The target is a cupin 2 conserved barrel domain-containing protein from bacteria, and the binder is a minibinder, a small helical protein of 71 residues.

Target sequence: MRIHNLFTDASGESHFRDIQVEWVEETPAGKLSTRLPATGIIFRHVPPTYDLDWHPAPRRQYIINLDAGVQITASDGESRVIGAGEVLLVEDTTGKGHLSRAVAGTLRHCIFVPLDEP

Starting binder sequence: GKSEEEDMIEIYAIAKELKEEFKGLSQEAYIKALHLAIEYWREKRRKGEKPDMEKIRNIMKEYLEEVRRKQ

Backbone model:
Amino acid sequence: MRIHNLFTDASGESHFRDIQVEWVEETPAGKLSTRLPATGIIFRHVPPTYDLDWHPAPRRQYIINLDAGVQITASDGESRVIGAGEVLLVEDTTGKGHLSRAVAGTLRHCIFVPLDEP
Amino acid sequence: GKSEEEDMIEIYAIAKELKEEFKGLSQEAYIKALHLAIEYWREKRRKGEKPDMEKIRNIMKEYLEEVRRKQ
Repeated sequence: MRIHNLFTDASGESHFRDIQVEWVEETPAGKLSTRLPATGIIFRHVPPTYDLDWHPAPRRQYIINLDAGVQITASDGESRVIGAGEVLLVEDTTGKGHLSRAVAGTLRHCIFVPLDEP
Repeated sequence: GKSEEEDMIEIYAIAKELKEEFKGLSQEAYIKALHLAIEYWREKRRKGEKPDMEKIRNIMKEYLEEVRRKQ
């Protein structure tokens, strides 16, 4: 299971990398990761006109897209569509930030899972 | 009360408005203005206080005015 990870390097540039989920428990019902700590869960309805200019993440959080994609552009120039059913860990709380844009003409339901306290 | 996500949506909207008002500055200036606003917001939330959106606007605006004046 791949998680997209958006992070900031020491120079303030944002980049994508892939994180593989580590399965630490295996049962006849499936595989499990460790229990990961979080500070909350937020359900979102995102309009098809969603288009944010360069901005940093306000906090470390998972974004889980349920039914549509979002196009995210890192400051290094790499762009990804984080599609339906995919997970993004956004961690660029410093530096140049990223662009976020709805895939054209699509409404999106997603879940935000903040990892840090305010 | 307002959620953290609603606060961030409003901060980004204010930043978009100010970018239109202060055209021609570097992208670094706009990002710095956002970082200053988010730092204020984090501090207020950490203390359990409500962030003041007019203060957030003024933080960003004053910084961008200073940058424009130095150009």

The binder sits on a patch of the target built from strand residues I42, R44 and F112 and from several loops: Y50 through R59, T93 through K96, and E117 with P118. The patch mixes greasy and aromatic surface (L52, W54, H55, P56, P58) with positive charge (R44, R59, K96) and one clear acid, D53. Two binder helices cover it. On helix 1, E4 forms a salt bridge with the target's R59, and E5 forms salt bridges with R44 and R59 while lying against I42 and F112. M8 rests on P58, Y12 stacks against L52 and H55 and hydrogen-bonds to the backbone of P56, and K19 pairs with D53. On helix 2, Q27 covers W54, I31 touches H55 and K96, L34 fills the space by H55 and P56, and I38 also meets P56. H35 contacts P56 and T94 and hydrogen-bonds to the backbone of G95, R42 hydrogen-bonds to the backbone of P58, and R45 lies against P118. No protein here has been made or tested; the structures and the binding effects alike are computed.

The first mutant carries K19H on helix 1 and W41F on helix 2. Predicted affinity for the target, with the starting design as reference, decreases. K19 holds the target's D53 through a salt bridge; H19 still hydrogen-bonds to D53 and rests against it, but the salt bridge is gone. W41 only grazes P58 and R59, and F41 loses even that. Nearby K16 and Y30 pick up new contacts around D53, while E5 loses its salt bridge with R44. A likely reason is that histidine, mostly uncharged at neutral pH, answers an acid less well than lysine does, though W41F may share the blame. The starting design remains the working design.

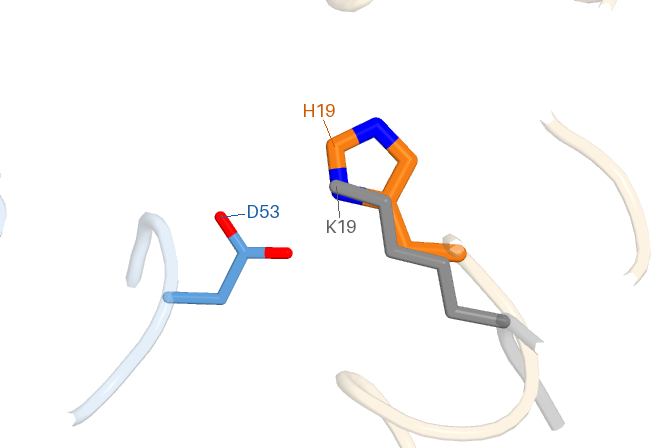
Close-up of K19H, with the old side chain in gray, the new one in orange and the target's D53 in blue. Only one of the repeated predictions is pictured each time, with dashes for its possible hydrogen bonds; some don't hold up in repeat predictions, and the text doesn't count them.

The next mutant combines E6Q and I31P. The effect of the pair on binding is predicted to be strongly detrimental. E6 makes no lasting contact with the target, whereas I31 lies in the middle of helix 2 against H55 and K96. With both changes in place the model no longer settles on a dependable arrangement, so there are no new contacts to interpret. Proline is a poor fit inside a helix, and I31P probably disturbs the very segment that carries much of the interface. The working design is unchanged.

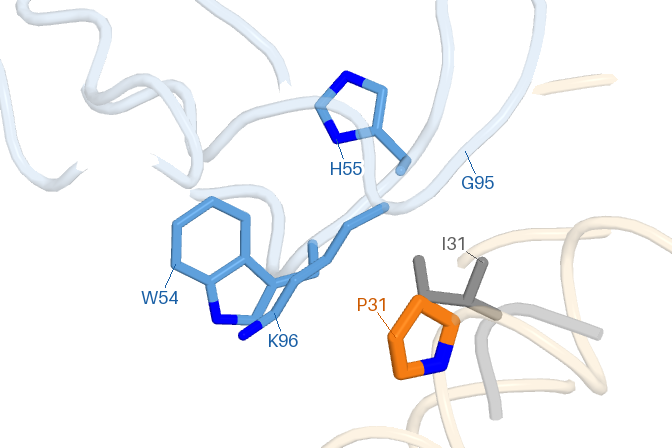
Close-up of I31P beside the target's W54, H55, G95 and K96.

E5M and I9V, both on helix 1, make up the following mutant. The target is predicted to be bound worse than by the working design. E5 pairs with the target's R44 and R59 and also touches I42 and F112. M5 keeps company with R44 and F112 but has no charge to offer, so both salt bridges vanish. I9 barely reaches R44, and the shorter V9 does not reach the target at all. Y12 also loses its hydrogen bond to the backbone of P56. The lost negative charge opposite two arginines is the likeliest cause, although I9V is not tested separately. Neither change is kept.

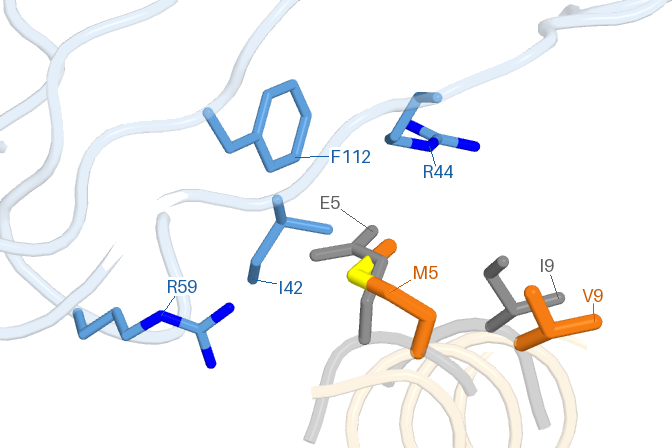
Close-up of E5M and I9V beside the target's I42, R44, R59 and F112.

Position 5 changes again in the next mutant, E5L, this time together with Q27N on helix 2. Swap in both and the binder ends up, by prediction, a much weaker one. The modelled complex loses its definition, so neither L5 nor N27 can be assigned reliable contacts. What is at stake is clear from the working design: E5 answers R44 and R59, and Q27 covers W54. Leucine, like methionine, cannot pair with an arginine, which fits the loss, but the shorter N27 may contribute as well. The working design stands.

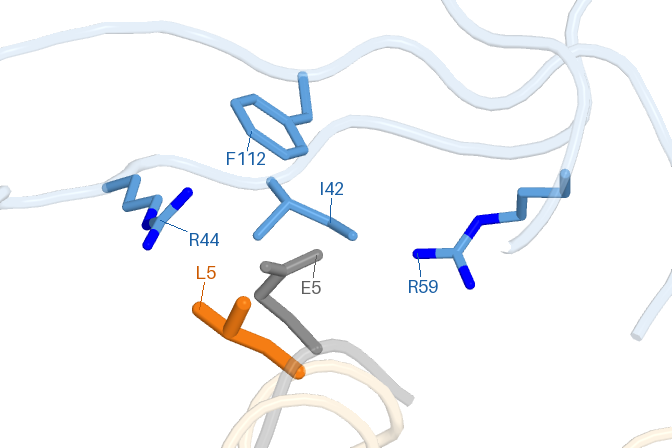
Close-up of E5L beside the target's I42, R44, R59 and F112.

Three changes on helix 2 come together in the next mutant: E28D, I31S and H35N. Predicted affinity, measured against the working design, increases. This is not a matter of simply adding contacts. S31 only brushes G95 and K96 where I31 lay against H55 and K96, and N35 keeps the hydrogen bond to the backbone of G95 but gives up P56 and T94. Position 28 makes no steady contact either way, and E5 loses its salt bridge with R44. In return, R42 now hydrogen-bonds to the backbone of A57 and T93 as well as P58. Smaller polar side chains may let the helix sit better against these loops, but the three changes are not separated. All three are carried forward, and this mutant becomes the working design.

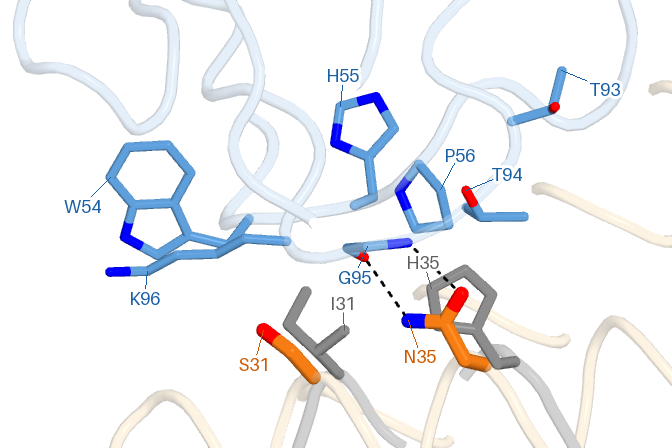
Close-up of H35N and I31S beside the target's W54, H55, P56, T93, T94, G95 and K96.

On this new background, a mutant takes Y12F, A13E and Q27D. The combined effect on binding is predicted to be detrimental. F12 still lies against L52 and H55, but without its hydroxyl it loses the hydrogen bond to the backbone of P56. Position 13 touches nothing steadily before or after. Q27 covers W54 and K96; D27 exchanges that for a salt bridge with K96, and S31 gains a hydrogen bond to the backbone of G95. These polar gains evidently do not make up for the rest, and the missing tyrosine hydroxyl is a plausible part of the cost. The working design keeps Y12, A13 and Q27.

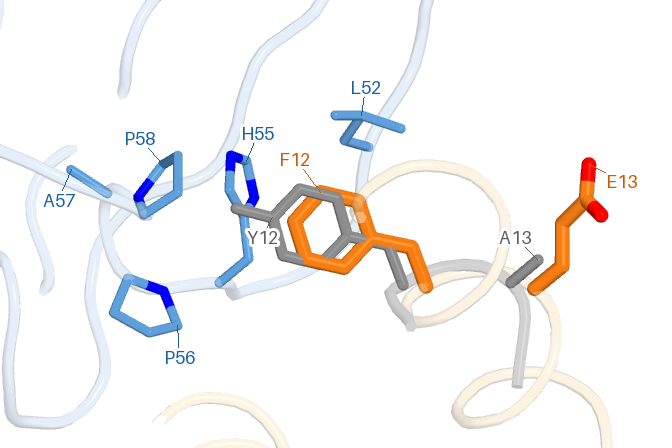
Close-up of Y12F and A13E beside the target's L52, H55, P56, A57 and P58.

Q27T and S31T form the next mutant. The target is predicted to be bound far worse than by the working design. T27 is too short to keep Q27's cover over W54 and K96 and makes no steady contact. T31, in contrast, touches G95 and K96 more firmly than S31 does. Farther away, E4 loses its contact with P118. The better contact at position 31 does not rescue the mutant, so the loss of reach at position 27 is the more likely problem, though the contacts hardly account for so large a drop. Both changes are dropped.

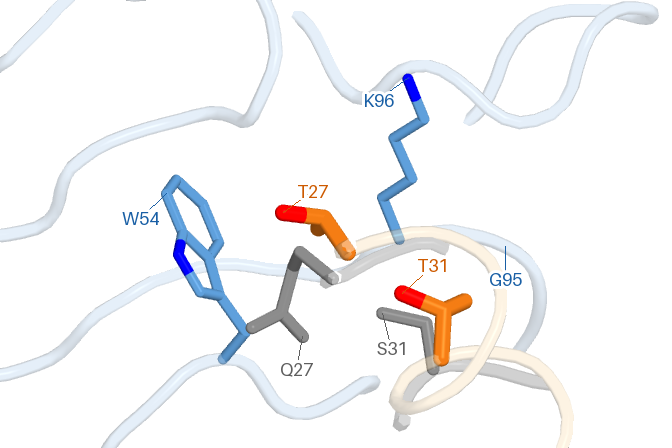
Close-up of S31T and Q27T beside the target's W54, G95 and K96.

The next mutant spans both helices with E4R, Y12L and L34V. Swap these in and the binder is predicted to be much weaker. No trustworthy arrangement of the complex emerges, so the explanation must come from what is replaced. E4 forms a salt bridge with the target's R59 and touches P118; Y12 covers L52 and H55 and reaches the backbone of P56; L34 fills the space by H55 and P56. E4R sets a positive charge near R59, where repulsion is expected, but three useful residues change at once and their shares cannot be told apart. The working design remains as it was.

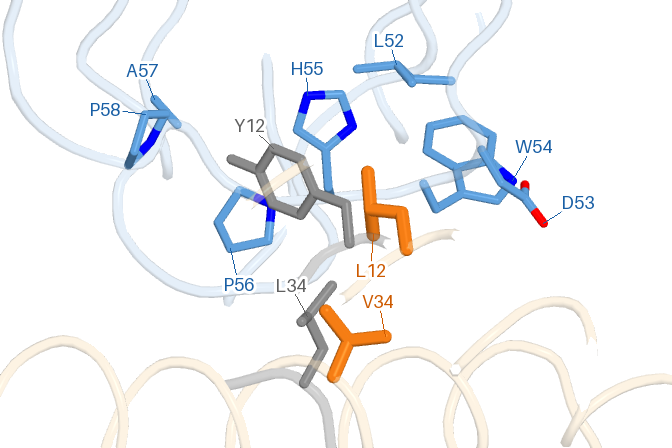
Close-up of Y12L and L34V beside the target's L52, D53, W54, H55, P56, A57 and P58.

L34V returns in the next mutant, now with N35Q and R42Q. Predicted affinity relative to the working design falls sharply. V34 keeps P56 but loses H55. Q35 touches T94 but gives up the hydrogen bond to the backbone of G95. R42 hydrogen-bonds to the backbone of A57, P58 and T93, and Q42 retains only the one to P58. Some contacts are gained, including a salt bridge from E5 to R44, yet E5 loses R59 in exchange. Glutamine is shorter than arginine and has fewer groups for hydrogen bonding, which probably explains the thinner network at position 42. None of the three is adopted.

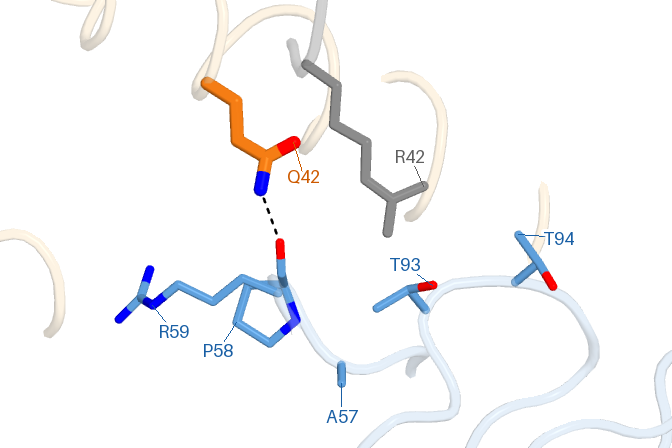
Close-up of R42Q beside the target's A57, P58, R59, T93 and T94.

Y12E and R46M come next. Their joint effect on binding is predicted to be severely detrimental. Y12 offers an aromatic ring to L52 and H55 and a hydrogen bond to the backbone of P56, while R46 just grazes P118. The mutant's pose is too uncertain to yield contacts for E12 or M46. Burying a charged glutamate against the greasy L52 is unfavorable, and this is the likelier source of the loss, since R46 has little contact to lose. The working design is retained.

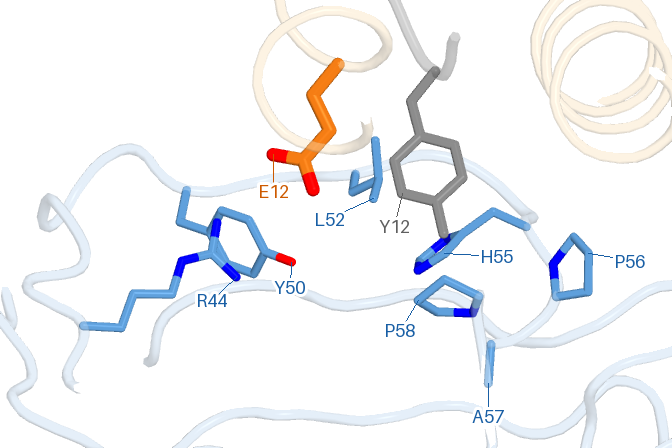
Close-up of Y12E beside the target's R44, Y50, L52, H55, P56, A57 and P58.

The following mutant places three changes along helix 2: L34N, R42I and R46F. The target is predicted to be bound far worse than by the working design. The model gives no reliable placement for the altered side chains. L34N puts a polar group where a greasy one meets H55 and P56, and R42I removes every side-chain hydrogen bond to the backbone of A57, P58 and T93, because isoleucine can form none. Either could be costly, and the mutant does not say which matters more. The changes go no further.

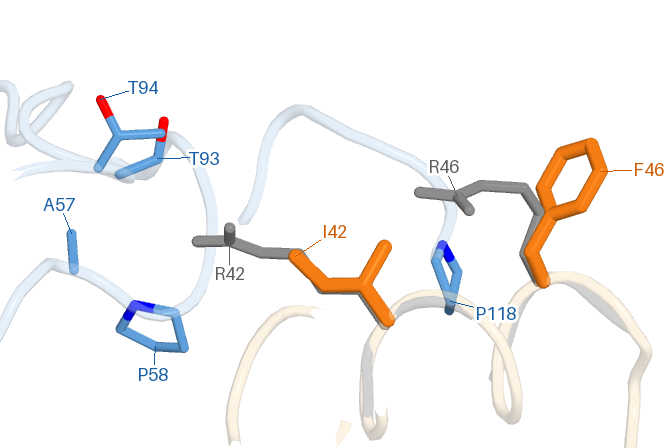
Close-up of R42I and R46F, with the mutant laid onto the earlier design's pose, beside the target's A57, P58, T93, T94 and P118.

R42L and R46Y test the same end of helix 2 without touching L34. Swap them in and the binder is predicted to be far weaker. Again the complex is not placed with confidence, so L42 and Y46 have no contacts worth reading. Leucine, like isoleucine, cannot supply the hydrogen bonds that R42 gives the loop backbones, and that is the simplest explanation. R46 begins with only a slight touch on P118, so Y46 replaces little, though its effect is not isolated. The working design still has both arginines.

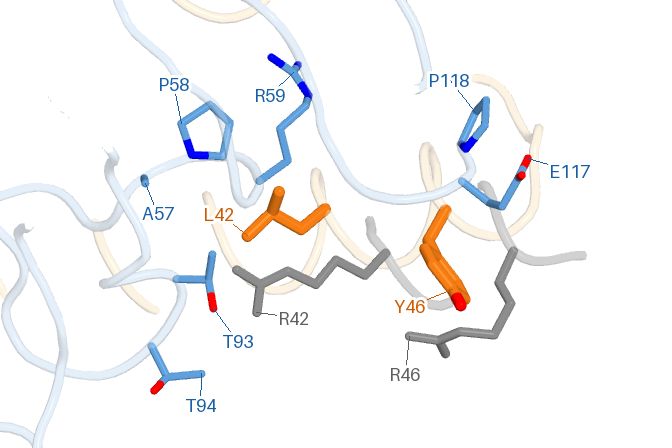
Close-up of R42L and R46Y beside the target's A57, P58, R59, T93, T94, E117 and P118.

Attention returns to helix 1 with D7E and I9F. Predicted affinity, compared with that of the working design, increases. I9 makes no steady contact in the working design, whereas F9 lies against the target's R44 and L52. Position 7 touches nothing before or after and keeps its negative charge. E5 gives up F112, so the gain is not free. The larger aromatic side chain probably helps by covering surface that isoleucine leaves open, although D7E is never tested alone. Both changes are kept, and this mutant becomes the working design.

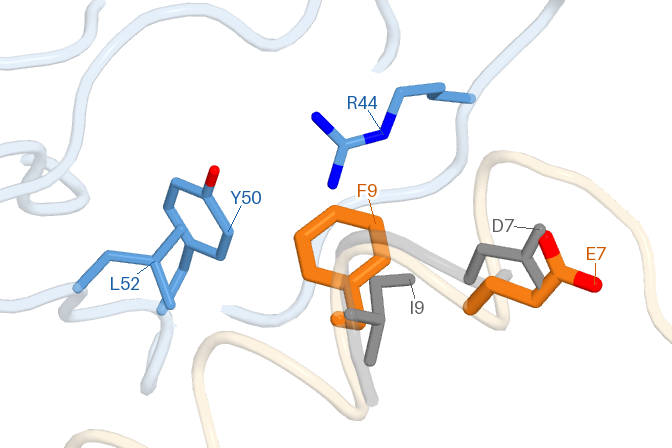
Close-up of I9F and D7E beside the target's R44, Y50 and L52.

Q27V and D28E are then tried on the updated design. Their effect on binding is predicted to be detrimental. Q27 covers W54; V27 loses it and only skims K96. E28 does what its chemistry suggests, forming a salt bridge with K96 that D28 is too short to make, and S31 gains a hydrogen bond to the backbone of G95. The mutant loses ground even so, which suggests that cover over W54 is worth more here than an added charge pair with K96. Q27 and D28 stay.

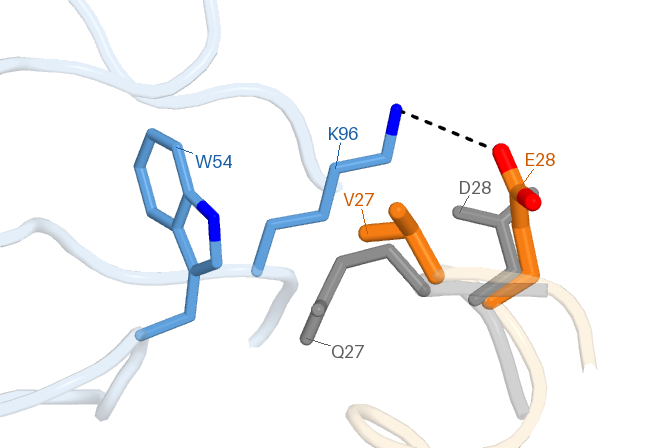
Close-up of Q27V and D28E beside the target's W54 and K96.

The next mutant joins Y12Q on helix 1 to R42D on helix 2. The target is predicted to be bound far worse than by the working design. No dependable pose results. Y12 supplies its ring to L52 and H55 and its hydrogen bond to P56; R42 hydrogen-bonds to the backbone of A57, P58 and T93 and now also touches P118. Glutamine is polar but has no ring, and aspartate is short and of opposite charge, so neither is a close stand-in. The two losses cannot be weighed separately, and the working design is unchanged.

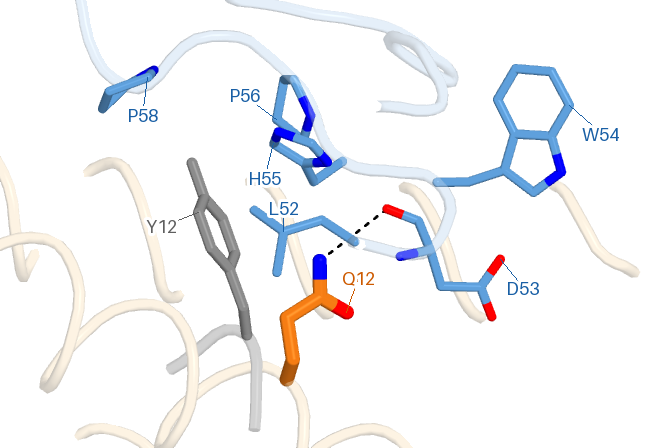
Close-up of Y12Q beside the target's L52, D53, W54, H55, P56 and P58.

L34A and R42A cut two helix 2 side chains down to a single methyl group. Swap them in and the binder is predicted to be much weaker. The modelled complex is too ill-defined to show new contacts. A34 is too small to fill the space L34 occupies by H55 and P56, and A42 has nothing with which to reach the loop backbones. Lost size and lost hydrogen bonding both fit the result, in unknown proportion. L34 and R42 remain.

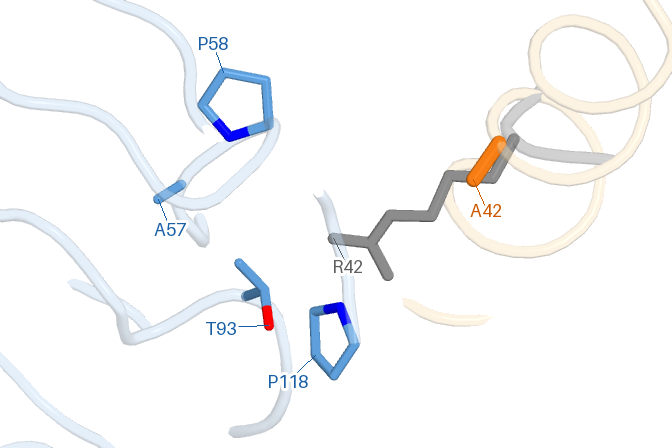
Close-up of R42A beside the target's A57, P58, T93 and P118.

The last mutant carries R42Y and R46L. Predicted affinity, with the working design as reference, drops steeply. This time the contacts can be read. Y42 makes no steady contact, so the hydrogen bonds to A57, P58 and T93 disappear along with the touch on P118. L46 does settle on P118, more firmly than R46, but W41 lets go of both P58 and P118. A better greasy contact at position 46 thus fails to offset the rest, and tyrosine, though polar, seems unable to take over arginine's role. Neither change is adopted.

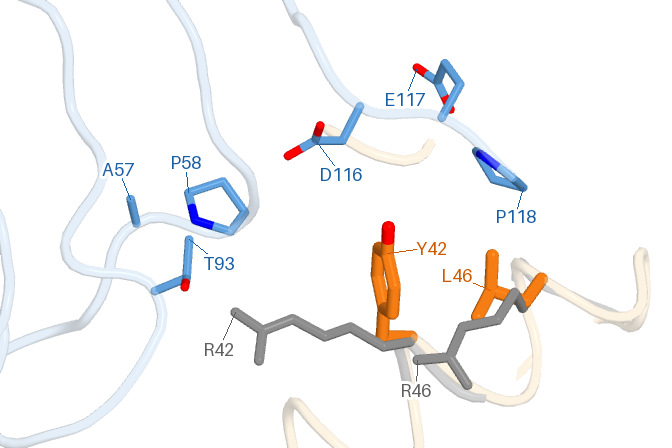
Close-up of R42Y and R46L beside the target's A57, P58, T93, D116, E117 and P118.

The best design overall is therefore the one that adds D7E and I9F to E28D, I31S and H35N. It is predicted to bind far better than the starting design, and its modelled interface is confident.

Final binder sequence: GKSEEEEMFEIYAIAKELKEEFKGLSQDAYSKALNLAIEYWREKRRKGEKPDMEKIRNIMKEYLEEVRRKQ

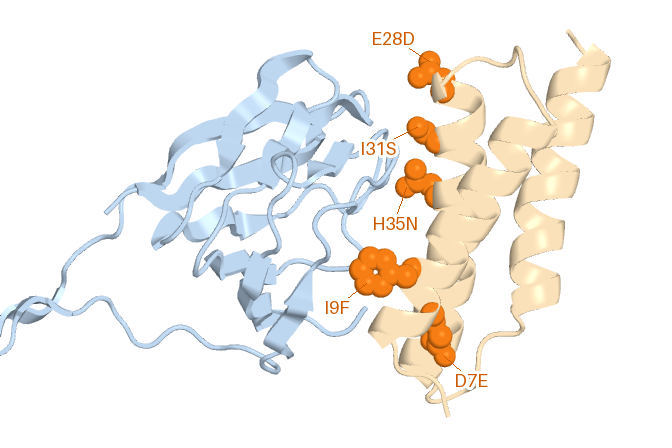
The whole final complex, with the target in pale blue, the binder in pale orange and the side chains that differ from the start as orange spheres.

What the predictions favor for this target can be read position by position. At R42 they favor arginine, which hydrogen-bonds to the backbone of the target's A57, P58 and T93; glutamine, isoleucine, leucine, aspartate, alanine and tyrosine all appear in much weaker mutants, always with other changes. At Y12 they favor an aromatic ring against L52 and H55 plus a hydroxyl for the backbone of P56. Phenylalanine keeps the ring and sits in a mutant with a smaller loss than those with leucine, glutamate or glutamine, but its partners differ too. At L34 a full-sized greasy side chain suits H55 and P56, and valine, asparagine and alanine all occur in failing combinations.

Charge should match the target. Acids at E4 and E5 suit R59, and lysine at K19 suits D53; greasy replacements at position 5 and a positive one at position 4 are best avoided. Q27 is favored for its cover over W54, since asparagine, aspartate, threonine and valine all come with losses, even when a new salt bridge to K96 appears. At position 9, phenylalanine against R44 and L52 looks favorable. At 31 and 35, small polar serine and asparagine belong to a winning set, while proline at 31 is a clear risk within the helix. Position 46 offers little: greasy or aromatic replacements there never accompany a gain, though none is tested alone. The broad lesson is to keep the side chains that already answer the target's charges, rings and loop backbones, and to seek improvement where contact is weak or the fit can be eased.